The target is a nuclear transport factor 2 family protein from Bacillaceae.

Target sequence: MDTIQEVLDQYYKSWNEGFKSKNGDDIRKYLSKSFIGFWGNSNLNHPEQYDYHYDINAVLQQYDENTEMTLEPLSITERNNGDEHIILGTKVSIINGSPAYAKCMFIWRREENNWKLLREFIEIEK

Starting nanobody, numbered sequentially: QVQLQESGGGLVQAGGSLRLSCAASGTILSDYNTGWYRQAPGKERELVASILFTGITNYADSVKGRFTISRDNAKNTVYLQMNSLKPEDTAVYYCAVLRGFPYGGSSGSSYWGQGTQVTVSS

Every structure and outcome here comes from computation, and no affinity has been measured.

What does S106P do to the starting nanobody? Binder S106, in CDR3, has no lasting contact with the target.

Prediction: The replacement is tolerated, and the starting design remains the incumbent. Proline only grazes target Y54, while binder F101 loses target V59. Position 106 seems to contribute little in this pose.

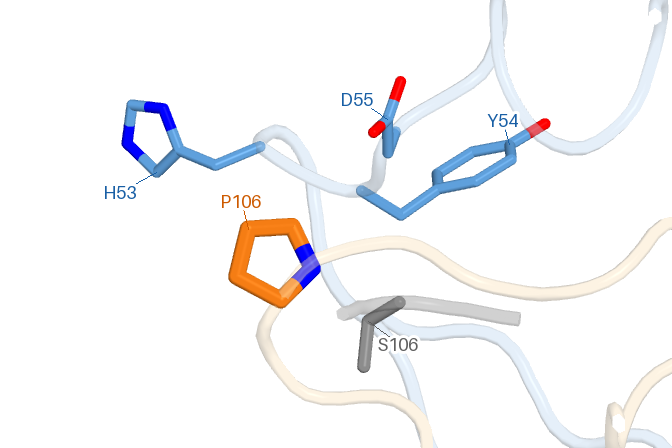
S106P near target H53, Y54 and D55, with the old side chain gray, the new one orange and target residues blue. Throughout, dashed lines are the polar contacts of just the one model drawn; the text follows the consensus of the predictions, so the two can differ.

How does Y103P fare? Binder Y103, also in CDR3, makes no consistent contact.

Prediction: The calculation is indifferent, so the incumbent stays. Proline rests against target A58, but binder D31 loses its hydrogen bond to target N43, and the two may offset each other.

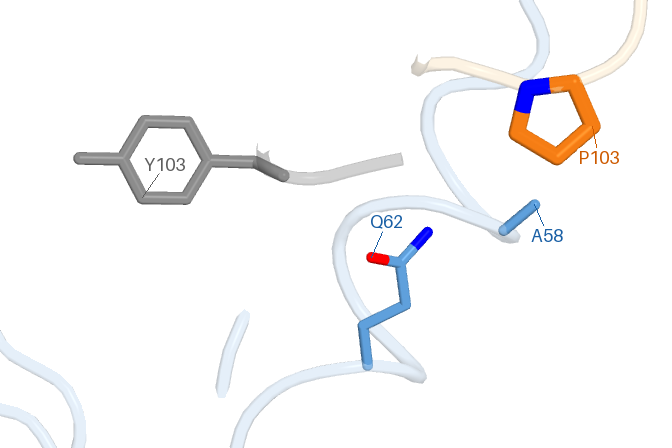
Y103P near target A58 and Q62, with the old binder overlaid on the new pose.

What if the same unengaged tyrosine takes a positive charge, as Y103K?

Prediction: This too is tolerated without being kept. Lysine brushes target Q49, D51 and H53 to D55, and binder G104 gains a backbone hydrogen bond with target H53. No salt bridge forms with either aspartate, which may be why the charge adds nothing.

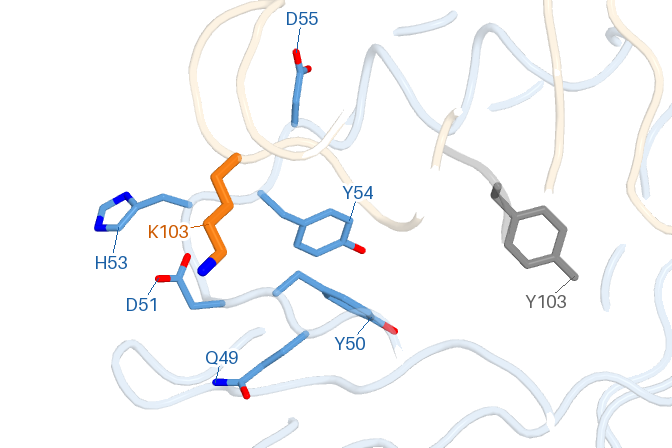
Y103K near target Q49, D51, Y54 and D55, with the old binder overlaid on the new pose.

What comes of L52H/L98F? Binder L52, in CDR2, lies against target Y63 and I95, and binder L98, in CDR3, against target Q62.

Prediction: The mutant performs on a par with the incumbent, which stays. Both rings keep the leucines' partners, suggesting some latitude in shape. Elsewhere, binder D61 approaches the like charge of target E65, and the bond from binder D31 to target N43 disappears.

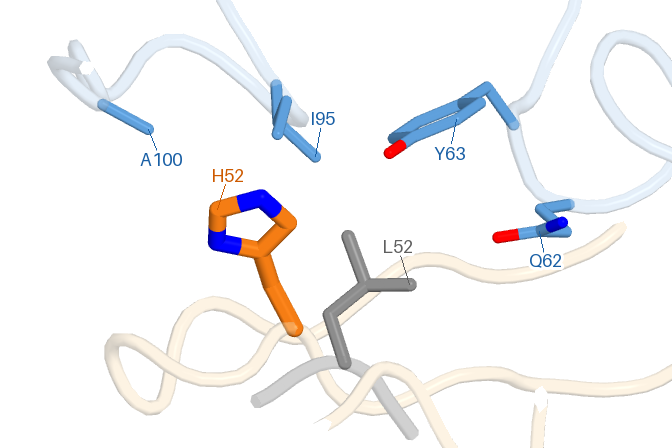
L52H near target Q62, Y63 and I95.

How does I56Y/G100S compare? Binder I56, in CDR2, contacts target I95, N96 and S98, while binder G100, in CDR3, skims target W39 and E48.

Prediction: The modelled interface improves, and this mutant becomes the incumbent. Y56 keeps target N96 and hydrogen-bonds to target S98. S100 bonds to target Q62 through both backbone and side chain. The pose shifts: binder D31 gains a bond to target N41, and binder F53 trades target I124 for I95 and A100. The new hydroxyls plausibly help, but neither replacement can be credited alone.

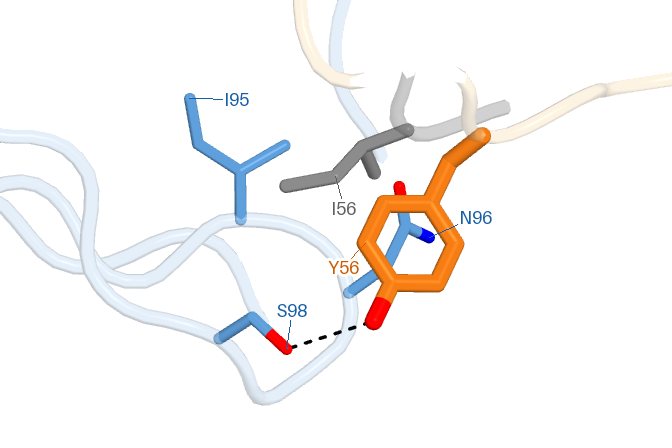
I56Y near target I95, N96 and S98.

What follows from N33I/N58Q? Binder N33, in CDR1, hydrogen-bonds to target Q62 and Y63, and binder N58, in CDR2, lightly touches target Q62 and N96.

Prediction: The pair is strongly disfavored by the calculation and is dropped. No reliable complex emerges, so new contacts cannot be read. Isoleucine cannot make asparagine's side-chain hydrogen bonds, a likely cost, though N58Q may share the blame.

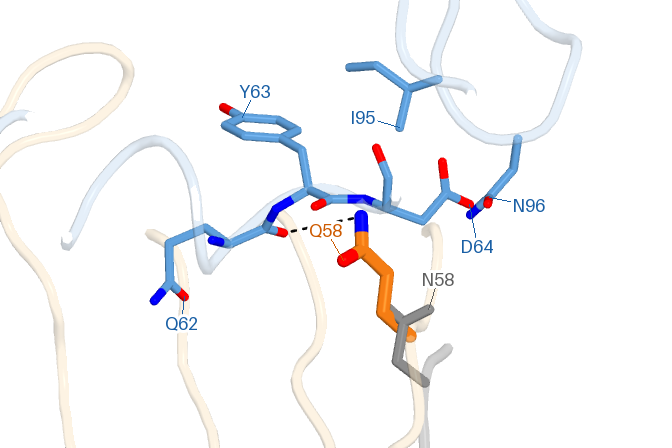
N58Q near target Q62, Y63, D64 and N96.

What is the effect of Y103G/S107N/S109F, all in CDR3? In the incumbent's pose, binder Y103 lies against target M69, K91 and I122. Binder S107 grazes target D55, and binder S109 has no stable partner.

Prediction: The mutant is predicted to bind much more tightly and takes over as incumbent. G103 sits in light contact with a largely hydrophobic patch that includes target W15, Y50, V59, M69 and I122. N107 pairs backbone to backbone with target Q49, leans on Y50 and bonds to the backbone of D51. F109 finds no regular partner.

Binder F101 gains target K91 and I122, and binder P102 gains target Y63, although binder N33 and S100 each lose a bond to target Q62. Removing the tyrosine may let the loop settle deeper while N107 fastens it to a strand, but the individual contributions are unresolved.

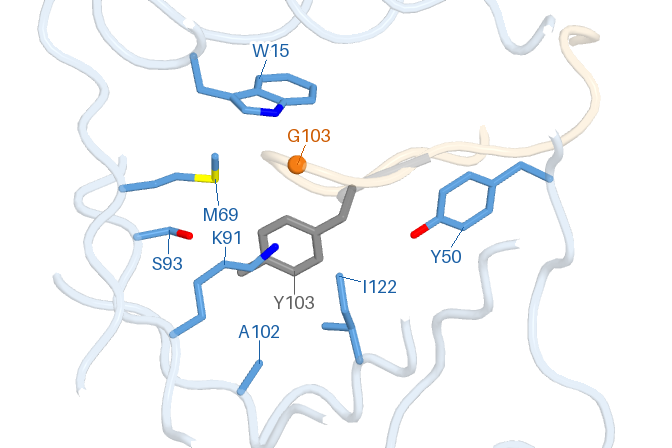
Y103G near target W15, Y50, M69, K91 and I122.

What about Y32F/F101W? Binder Y32, in CDR1, contacts target W39 and E48 and hydrogen-bonds to the latter. Binder F101 nestles among target W39, K91, A102, I122 and I124.

Prediction: The pair is tolerated, leaving the incumbent in place. F32 retains both partners without the hydrogen bond. W101 exchanges target K91 for A100, and binder P102 loses its backbone bond to target K91. Keeping both positions aromatic appears to preserve most of the fit.

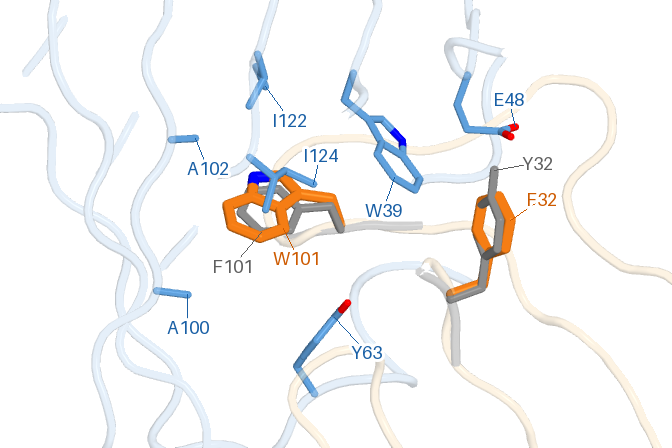
F101W and Y32F near target W39, E48, A102, I122 and I124.

How does R99I/G105E, in CDR3, perform? Binder R99 forms a salt bridge with target E48, and the backbone of binder G105 hydrogen-bonds to target W39.

Prediction: It underperforms badly in silico and is discarded, with no dependable pose to inspect. Losing the salt bridge while adding an acid near target E48 could be responsible, as could crowding where glycine was.

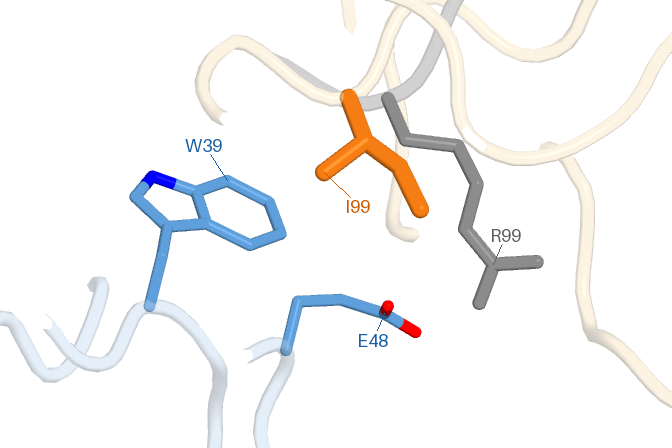
R99I near target W39 and E48.

What happens with Y56W/F101L/G103E? Binder Y56 touches target N96, binder F101 fills the site around target W39 and I122, and binder G103 skims the hydrophobic patch.

Prediction: The combination is predicted to be severely damaging and is not kept. The complex cannot be placed with confidence. Leucine offers less surface than phenylalanine, and glutamate would bring bulk and charge close to target E120, but no single cause is isolated.

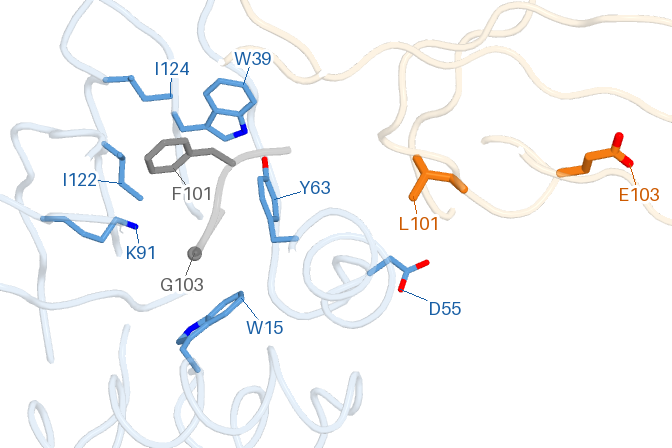
F101L and G103E near target W15, W39, K91 and I122, with the mutant overlaid on the earlier design's pose.

What does G104R do on its own? Binder G104, in CDR3, lightly touches target W15, W39, Y50, Y54 and V59.

Prediction: The modelled interface deteriorates sharply, and glycine stays. Arginine merely brushes target Y54. Binder S100 loses target V59, and binder P102 loses target M69 and its bond to K91. New bonds from binder S30 to target K126 and binder N33 to target Q62 do not compensate. A long, charged side chain probably cannot fit among these rings and displaces the loop.

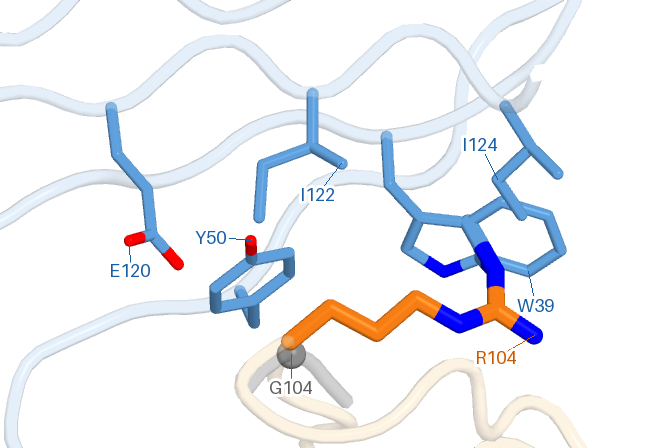
G104R near target W39, Y50, E120 and I122.

How is L98I/F101I/G105Y judged? Binder L98 contacts target Q62, binder F101 spans target W39 to I124 across the strands, and binder G105 bonds to target W39.

Prediction: The calculation heavily disfavors it, so the incumbent holds. I98 disengages, I101 keeps only target W39, and Y105 grazes target Y50, Y54 and D55 without the backbone bond. Binder P102 also loses target M69 and I95. CDR3 seems to come unseated, and any of the replacements could contribute.

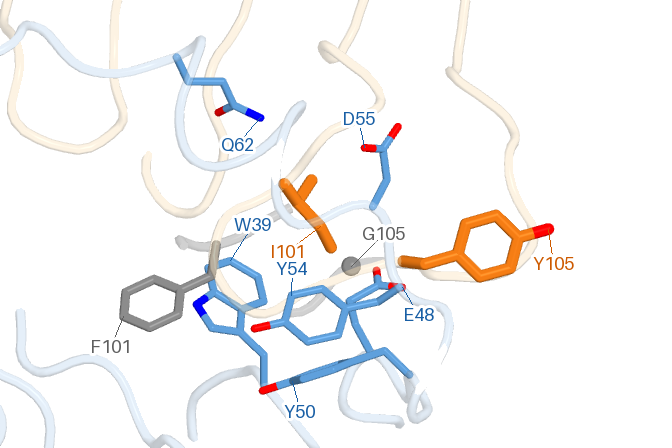
F101I and G105Y near target W39, Y50, Y54 and D55, with the old binder overlaid on the new pose.

What is the result of Y32D, which replaces the binder tyrosine lying against target W39 and E48?

Prediction: The mutant is predicted to bind more weakly and is set aside. Aspartate makes only faint contact with target W39. Binder R99 picks up target W39 and L44, but binder F101 loses W39 and binder P102 loses target M69 and K91 contacts. Since phenylalanine was tolerated here, the ring probably matters more than the hydroxyl, and an acid may also be repelled by target E48.

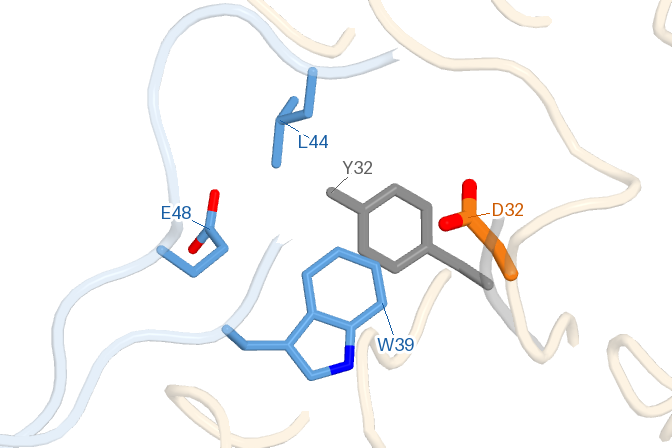
Y32D near target W39, L44 and E48.

How does G103R fare? Binder G103 lies close to target W15, M69, K91 and their neighbors.

Prediction: It is predicted to be highly damaging, and glycine is retained. The pose shifts, leaving arginine just touching target Q49. Binder F101 loses target K91 and I124, and binder P102 loses target Y63. Lysine was tolerated when position 103 had no steady contacts, so the likely problem is lack of room in the more closely seated loop.

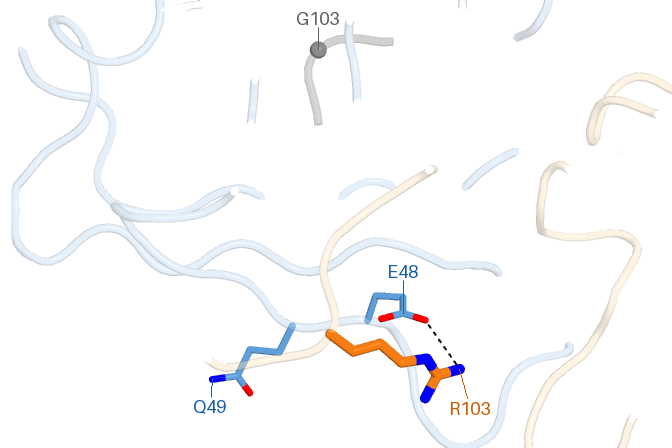
G103R near target E48 and Q49, with the old binder overlaid on the new pose.

What does G108S change? Binder G108, in CDR3, has no persistent target contact.

Prediction: The mutant outperforms the incumbent in silico and replaces it. Serine has no regular partner either, though binder P102 gains target T67. The contacts do not really explain the gain; serine might restrain the loop in a useful shape.

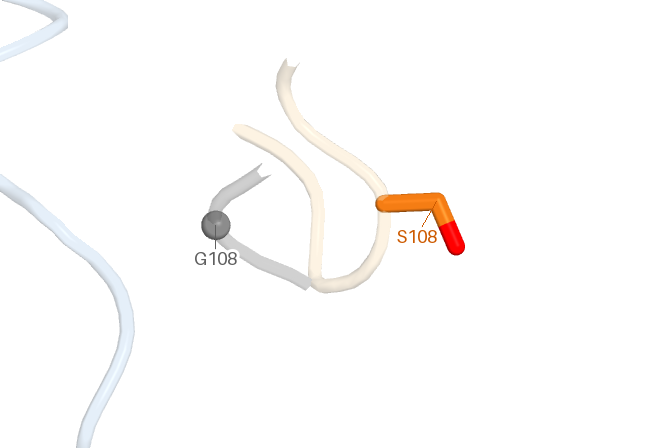
G108S, with the old binder overlaid on the new pose and no target residue near enough to draw.

What comes of F101I/G103L? Binder F101 lies against target W39, K91, I122 and I124, with a backbone bond to Y63. Binder G103 skims the patch around target W15, F19 and M69.

Prediction: The mutant is predicted to bind far more weakly and is not adopted. I101 holds only target W39, and L103 scarcely reaches target Y50. Binder F53, S100 and P102 all lose contacts with target Y63. Even a hydrophobic side chain may be too large at 103, although the lost ring at 101 could also account for the drop.

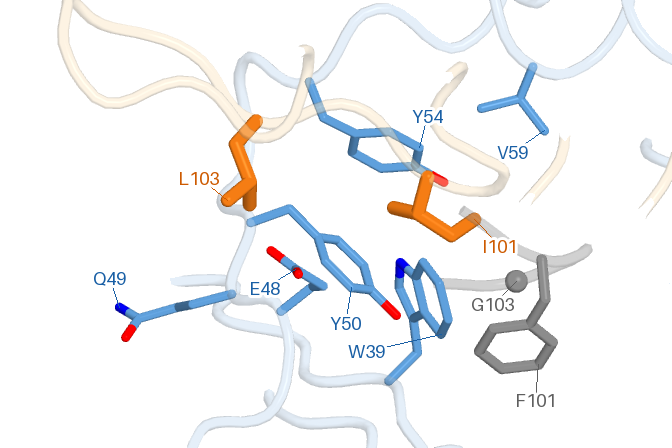
F101I and G103L near target W39, Y50 and V59, with the old binder overlaid on the new pose.

The best design overall carries I56Y/G100S/Y103G/S107N/G108S/S109F. Its modelled interface is confident and far better than that of the start.

Final nanobody: QVQLQESGGGLVQAGGSLRLSCAASGTILSDYNTGWYRQAPGKERELVASILFTGYTNYADSVKGRFTISRDNAKNTVYLQMNSLKPEDTAVYYCAVLRSFPGGGSNSFSYWGQGTQVTVSS

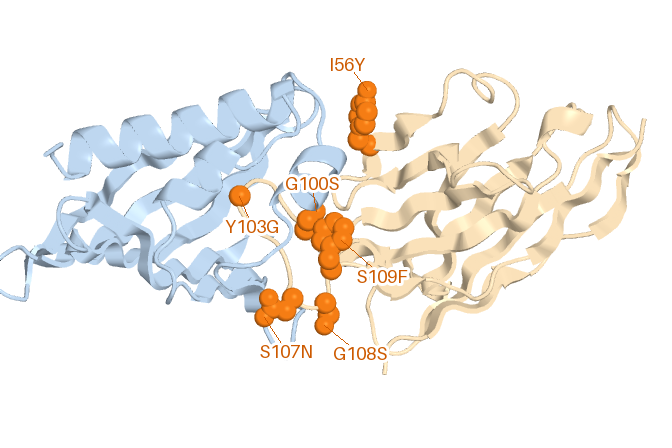
The final complex, with the target pale blue, the binder pale orange and side chains that differ from the start as orange spheres.

For this target, the predictions favor a CDR3 seated closely against a largely hydrophobic surface. They favor an aromatic residue at binder 101 against target W39, I122 and I124, followed by P102 against target F19, Y63 and M69, and glycines at 103 to 105.

Around this core, the favored design has a ring at binder 32 for target W39 and E48, and binder R99 for the salt bridge to E48. Small polar residues at binder 33 and 100 bond to target Y63, while binder N107 grips the target strand from Q49 to D51. Binder S108 helps without a steady contact, and in the final model binder F109 reaches target A58 and V59.

The calculations disfavor arginine at binder 103 or 104 in the seated loop, and aspartate at 32. Other bulky residues at 103 or 105, aliphatic residues at 101, and the loss of N33 or R99 also look risky, though these appear only alongside other replacements.